Researcher: The target is spermine/spermidine acetyltransferase from Cyanobacteriota.

Target sequence: MTLKIRPALANDIPLIDAYIRKKSEFDRAVGAYQGVLGVTPDKLQQTLFGAVPFAYVLFSELNDSPVGFALYGFRYSSFAGQPSIWLDDLYIDEMQRSQGAGAALMHHLAQIAQEYNCTHLAWTADARNIRGLQFYDRISATVTEQRGTRCFLSWAPKVGDRAKSHN

Starting minibinder sequence: RLIEFLLSEVDRFPGDFRVLLELDDGTTKTFNVTRTGDRIDAVFEVRNADGSLVLRIDFARREGEKTWASRTRDFN

This is the structural model for those sequences.
Amino acid sequence: MTLKIRPALANDIPLIDAYIRKKSEFDRAVGAYQGVLGVTPDKLQQTLFGAVPFAYVLFSELNDSPVGFALYGFRYSSFAGQPSIWLDDLYIDEMQRSQGAGAALMHHLAQIAQEYNCTHLAWTADARNIRGLQFYDRISATVTEQRGTRCFLSWAPKVGDRAKSHN
Amino acid sequence: RLIEFLLSEVDRFPGDFRVLLELDDGTTKTFNVTRTGDRIDAVFEVRNADGSLVLRIDFARREGEKTWASRTRDFN
């Protein structure tokens, strides 16, 4: 069994579009989303793979088959002089949940955060998404605030030594 | 910490498995687990985009043990 985390390329736009739709349907079923999707393949090309990318996408793959994705961007704190990662979407296909794909995506994002010297990762989740909140608790993310059913989470995983010679 | 996460995944999978993290700059981190009888061997590697090895950590334990023996080699 091989679990792979990789960045998306422009030719992945159909897959990105499909995952955004799956995430929106999950959020609608929970009650977290009520709108009509505005995303299109042309918008994804322009905003993710243009001269100035506004966000980035990672896929999780199990034996070369996609099983989930993460869409993220950077925020900047002027007082810290450091970025942070904003995780806009994290979604794993229902049949493939609890196989480590979600945790692998999160740890990959932590590696990116370390590379760019980010202070933390942040996102929101709906309080009714019990399984999602349990997952975030298992990786030691904390709920920093709740506004109605919207939980705000923060995760500052310890910076691992990338070249440590001994444990 | 990534290595702690990877080691924790060993008990979730009864067979051989591999994790590959591919970064935008072409750097890769791999974790490869092999099982021989009750012996579990795991190898963590970091490679540059050109494939050259930067770091290798070998882990070993037996089924049912909680502690890993490890050996680290740097390749600056």
């Amino acid at each position: 069994m091989t679990l792979k985390i990789r960045p998306a390329l422009a030719n992945d736009i159909p897959l990105i579009d499909a995952y955004i739709r799956k995430k929106s349907e999950f959020d609608r079923a929970v009650g977290a989303y009520q709108g009509v999707l505005g995303v299109t393949p042309d918008k994804l090309q322009q905003t993710l793979f243009g001269a100035v990318p506004f966000a980035y996408v990672l896929f999780s793959e199990l034996n070369d088959s996609p099983v989930g994705f993460a869409l993220y961007g950077f925020r900047y704190s002027s007082f810290a002089g450091q970025p942070s990662i904003w995780l806009d979407d994290l979604y794993i296909d229902e049949m493939q949940r609890s196989q480590g794909a979600g945790a692998a995506l999160m740890h990959h994002l932590a590696q990116i955060a370390q590379e760019y010297n980010c202070t933390h990762l942040a996102w929101t989740a709906d309080a009714r998404n019990i399984r999602g909140l349990q997952f975030y608790d298992r990786i030691s993310a904390t709920v920093t605030e709740q506004r109605g059913t919207r939980c705000f989470l923060s995760w500052a995983p310890k910076v691992g030594d990338r070249a440590k010679s001994h444990n | 910490r990534l290595i702690e996460f990877l080691l924790s995944e060993v008990d979730r999978f009864p067979g051989d498995f591999r994790v590959l993290l591919e970064l935008d700059d072409g750097t890769t981190k791999t974790f490869n687990v092999t099982r021989t009888g009750d012996r579990i061997d795991a190898v963590f590697e970091v490679r540059n985009a050109d494939g050259s090895l930067v770091l290798r950590i070998d882990f070993a334990r037996r089924e049912g043990e909680k502690t890993w023996a490890s050996r680290t080699r740097d390749f600056n």

Modeller: All structures and effects on binding here are computed predictions, not measurements.

Researcher: What does R1→K do to the binder?

Modeller: Predicted binding is about the same, so the starting sequence remains the working design. In the binder's opening loop, arginine rests against the target's G160, while lysine keeps the charge and only grazes the target's H107 and K158.

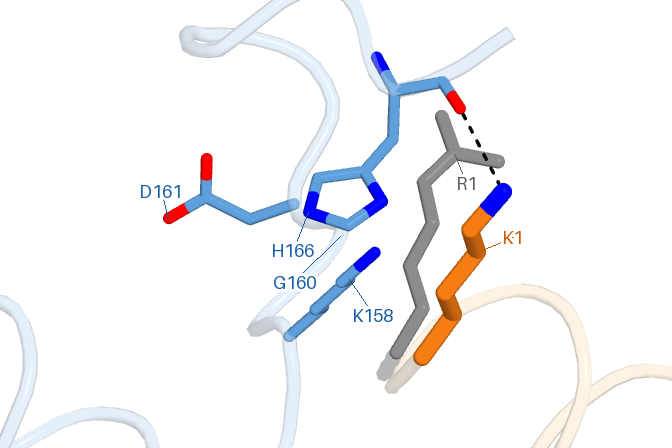
R1→K near target K158, G160, D161 and H166, with the old side chain gray, the new one orange and target residues blue. The close-ups each come from a single predicted structure, whose polar contacts are dashed; the text counts only contacts that most of the models share.

Researcher: How about R1→M/D24→R?

Modeller: The pair is predicted to improve binding and is carried forward. Methionine trades the contact with target G160 for H107 and P157. In another binder loop, D24 hardly reaches the target's P7 and Y72, whereas the longer arginine lies against its Y56. Either new contact could help, and this mutant does not separate them.

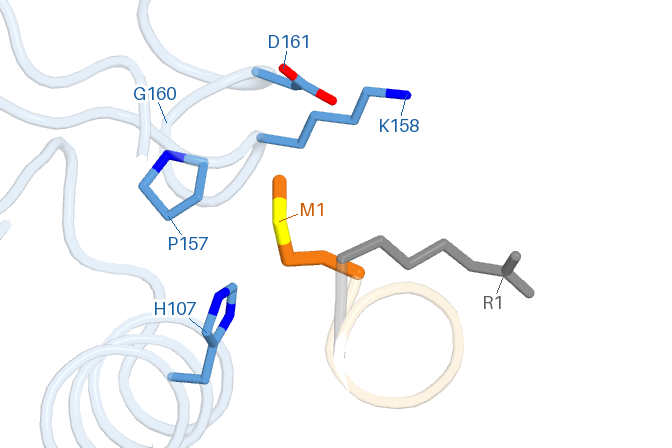
R1→M among target H107, P157, K158, G160 and D161.

Researcher: And F17→Y/L20→S?

Modeller: That is a predicted loss, and neither replacement stays. Both lie in the binder's first strand, which pairs with a target strand. Tyrosine makes fuller contact with target M1, and serine retains leucine's backbone hydrogen bonds to target L3 and I5 and its contact with K4. Elsewhere, binder M1 loses target H107, and binder F5 loses target A104. Serine may support the strand less well, but its effect is not isolated.

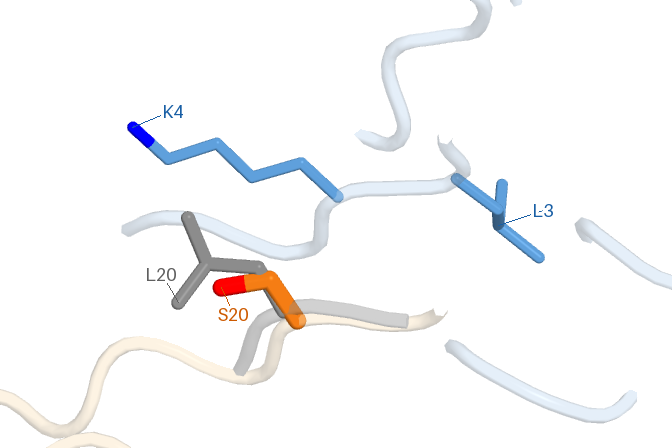
L20→S beside target L3 and K4.

Researcher: What happens with D74→R?

Modeller: It is predicted to boost binding and joins the working design. This position in the binder's fifth strand switches from negative to positive, but neither side chain has a lasting contact with the target, so the contacts do not explain the gain.

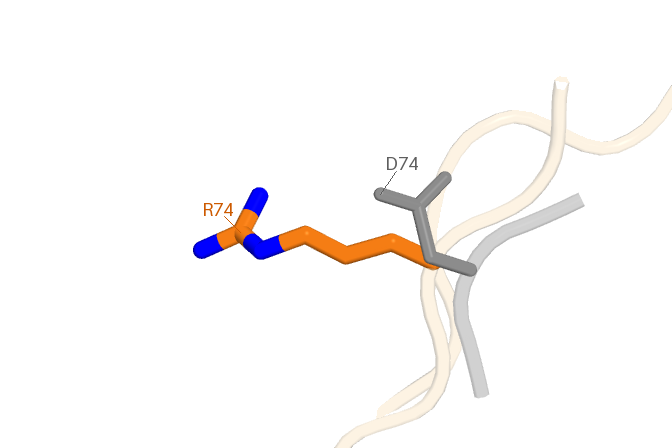
D74→R, with no target residue near enough to draw.

Researcher: What about L2→G/F13→Y?

Modeller: They are predicted to impair binding severely and are dropped. L2, in the binder's first helix, leans on target Q111, a contact glycine loses. The loop tyrosine keeps phenylalanine's contact with target M1 and also meets Q99, hydrogen bonding to its backbone. Yet the binder shifts, losing contacts at target P157 and H108. Glycine may loosen the helix, though tyrosine could also contribute.

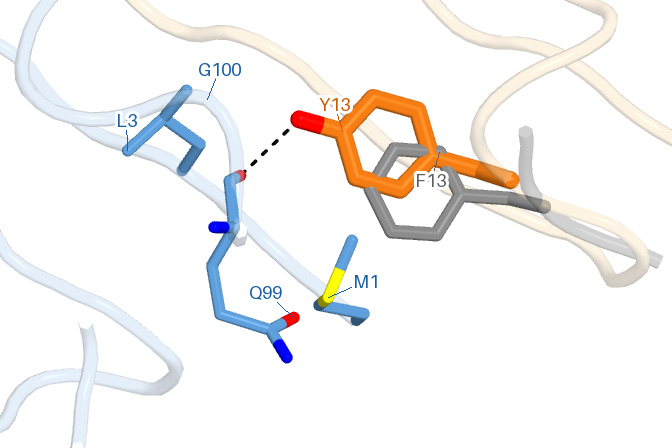
F13→Y with target M1, L3, Q99 and G100.

Researcher: How does E22→M/L23→F fare?

Modeller: It brings a large predicted gain, and both first-strand replacements are kept. Methionine gives up the salt bridge to target K4 but lies along K4 and R6, preserving the binder backbone's hydrogen bonds to I5 and H108. Where leucine meets only target H108, phenylalanine spans H108, Q111 and I112. Its broad ring plausibly covers that helix surface more fully.

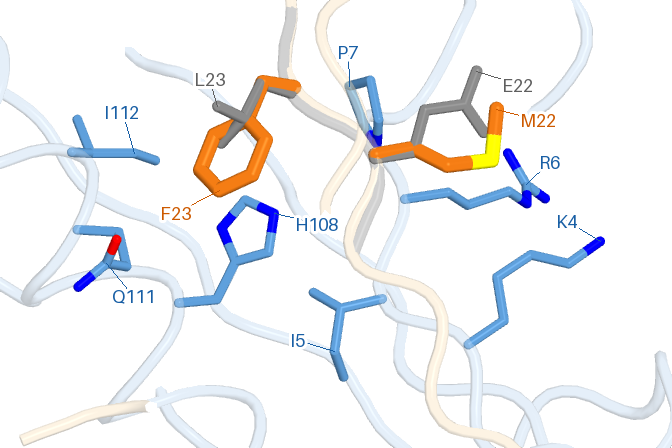
E22→M/L23→F with target K4 through P7, H108, Q111 and I112.

Researcher: And D16→T/L20→F?

Modeller: This mutant is predicted to diminish binding and is set aside. The binder's loop residue D16 only brushes target M1, while threonine forms a backbone hydrogen bond with it. Phenylalanine preserves leucine's contacts with target L3, K4 and I5, and binder D25 moves away from the like-charged target E115. None of this accounts for the loss.

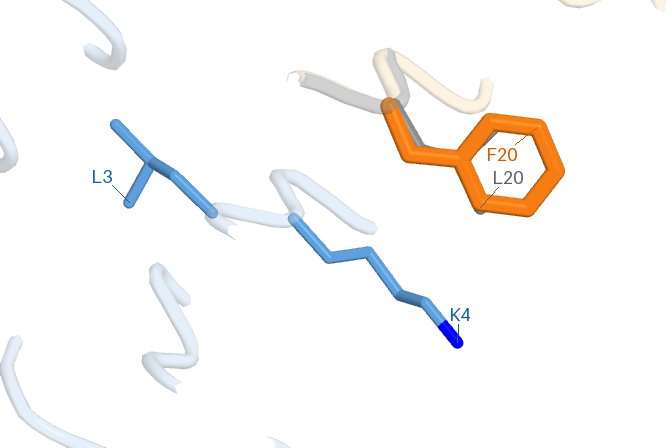
L20→F beside target L3 and K4.

Researcher: What if glutamate returns, with M22→E?

Modeller: Predicted binding hardly moves, and the working design keeps methionine. Glutamate restores the salt bridge to target K4 and lies along K4 and R6 just as methionine does, with the same backbone bonds. Since the two residues serve about equally here, the predicted gain from E22→M/L23→F appears to come from the phenylalanine.

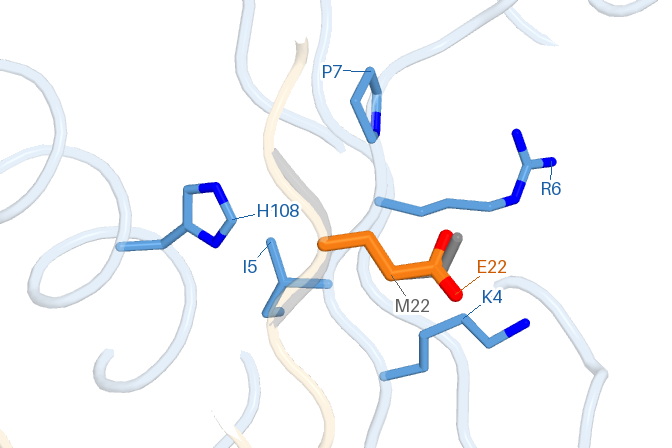
M22→E with target K4 through P7 and H108.

Researcher: What comes of R18→K/L20→E?

Modeller: No real change in binding is predicted, so the working design stands. Lysine retains the backbone bonds to target M1 and L3 and the contact with T2. Glutamate maintains those to target L3 and I5 and rests on K4 without forming a salt bridge. Strand pairing runs through the backbone, which may explain the tolerance.

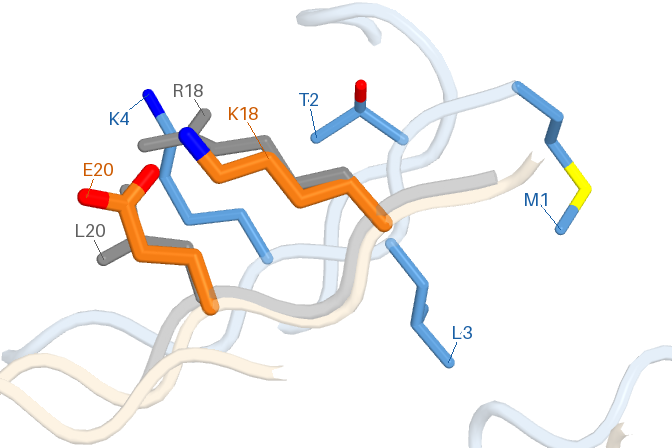
R18→K/L20→E along target M1, T2, L3 and K4.

Researcher: What about F13→D/M22→G/F23→A?

Modeller: The predicted loss is large, and the mutant is discarded. It removes side chains that meet target M1, K4, R6, H108, Q111 and I112. No reliable bound arrangement emerges, so lost packing is a likely cause that cannot be assigned to one position.

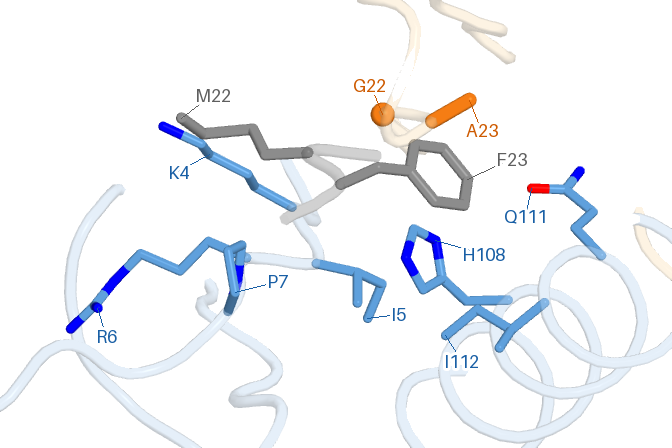
M22→G/F23→A with target K4 through P7, H108, Q111 and I112.

Researcher: And M1→S/L20→I/M22→E?

Modeller: Together they are predicted to improve binding, and all three are adopted. Serine, like methionine by this stage, only skims target H107 and the loop around K158. Isoleucine adds target T2 to the K4 contact, glutamate regains its K4 salt bridge, and binder R18 now hydrogen bonds to T2 instead of resting on it. Beta-branched isoleucine suits strands, and M22→E alone is neutral, so L20→I is a plausible but unproven contributor.

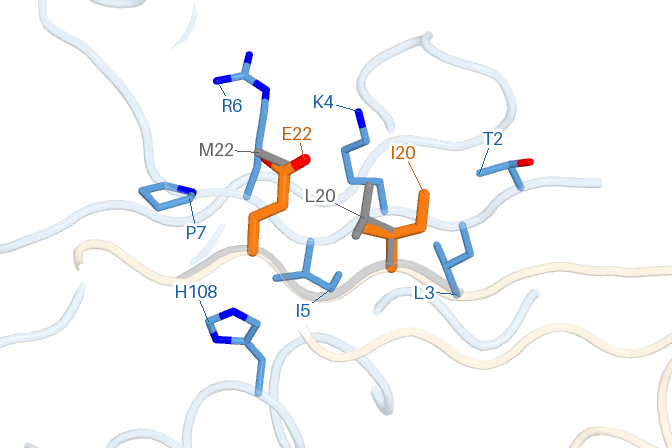
L20→I/M22→E along target T2 through P7 and H108.

Researcher: How does L2→Q/R12→Q do?

Modeller: It is predicted to impair binding and is not kept. In the binder's helix, Q2 still meets target Q111, but the shorter Q12 loses arginine's hydrogen bond to the backbone of target S98. The binder repositions, its F13 reaching target Q99 and its L21 leaving target H108. Either replacement could be responsible.

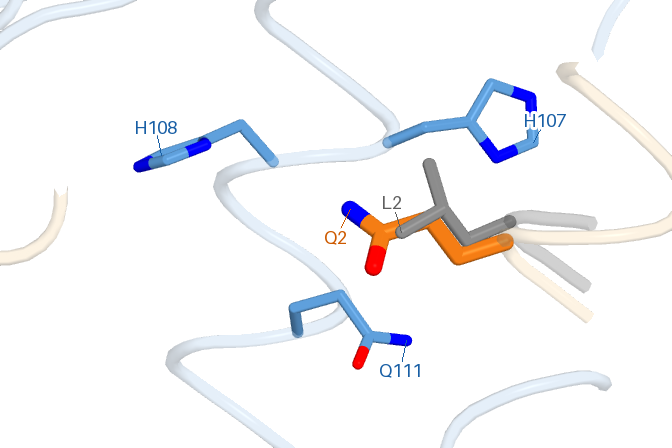
L2→Q near target H107, H108 and Q111.

Researcher: And R24→A?

Modeller: Predicted binding holds about steady, and arginine stays. It rests on target P7 and Y56, while alanine scarcely reaches P7, so this loop packing seems dispensable.

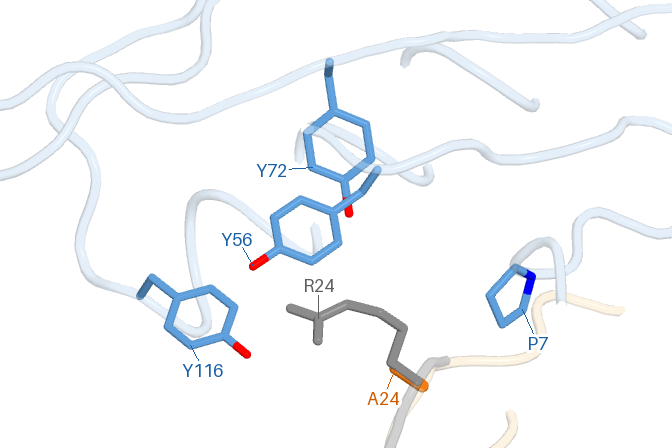
R24→A near target P7, Y56, Y72 and Y116.

Researcher: What does F23→I do?

Modeller: It is predicted to diminish binding sharply, so phenylalanine remains. In place of the ring's packing on target H108, Q111 and I112, isoleucine merely grazes H108 and E115. The binder shifts, and its R18 loses the hydrogen bond to target T2. Hydrophobicity alone appears insufficient without the ring's reach and shape.

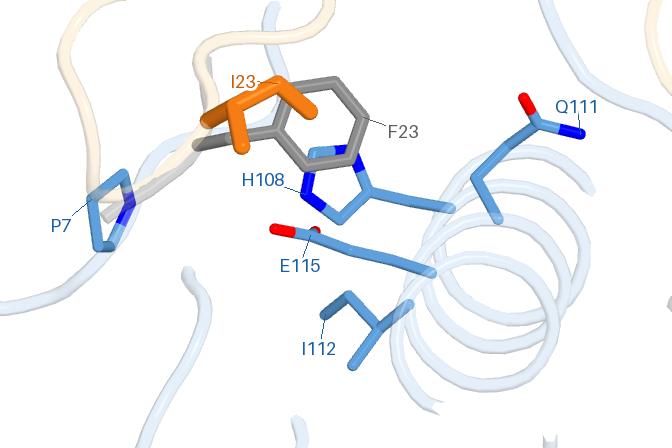
F23→I with target P7, H108, Q111, I112 and E115.

Researcher: How about I20→M/L21→I/E22→D?

Modeller: A large predicted loss leaves the working design unchanged. Methionine keeps isoleucine's contacts. Binder L21 bridges target I5 and H108, but I21 reaches only H108. Aspartate retains the salt bridge to target K4 while no longer lying against it, and binder R18 loses its bond to target T2. The broken bridge between target strand and helix is one possible cause.

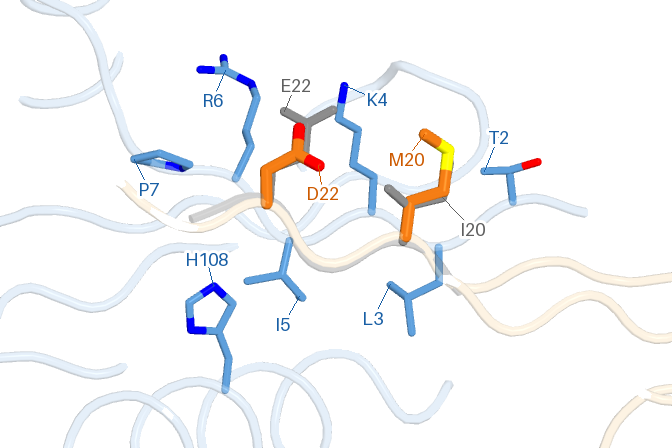
I20→M/E22→D along target T2 through P7 and H108.

Researcher: And E4→D/E22→D/R73→Q?

Modeller: Binding is predicted to stay much the same, and none is adopted. The binder's helix position 4 loses faint contacts with target D161, K164 and S165, while strand position 73 has no lasting contact either way. D22 again keeps the salt bridge to target K4. Its tolerance here points toward I20→M or L21→I in the previous loss.

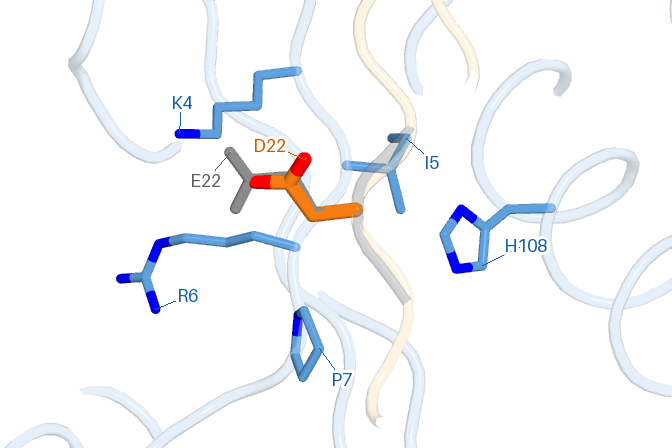
E22→D with target K4 through P7 and H108.

Researcher: Which design is best overall?

Modeller: The one carrying R1→S/L20→I/L23→F/D24→R/D74→R, a large predicted gain over the start.

Its sequence: SLIEFLLSEVDRFPGDFRVILEFRDGTTKTFNVTRTGDRIDAVFEVRNADGSLVLRIDFARREGEKTWASRTRRFN

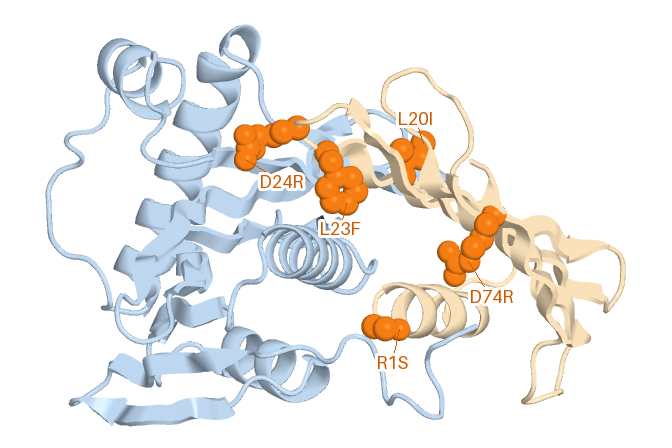
The final complex, with the target pale blue, the binder pale orange and side chains that differ from the start as orange spheres.

Researcher: What does this target want from a binder?

Modeller: The predictions favor a strand whose positions 18, 20 and 22 pair with the backbone of target M1, L3 and I5. The clearest side-chain preference is binder F23, covering target H108, Q111 and I112. Beside it, L21 spans target I5 and H108, position 22 accepts glutamate, methionine or aspartate, and isoleucine fits at 20. Binder F13 and F17 cover target M1, binder L2 and F5 lie on the target helix, and R12 bonds to target S98, though their individual contributions are unresolved.

The predictions argue against shrinking binder F23. Less certainly, since these come in combinations, they disfavor replacing L2, R12, F13 or L21, or putting serine, phenylalanine or methionine at 20.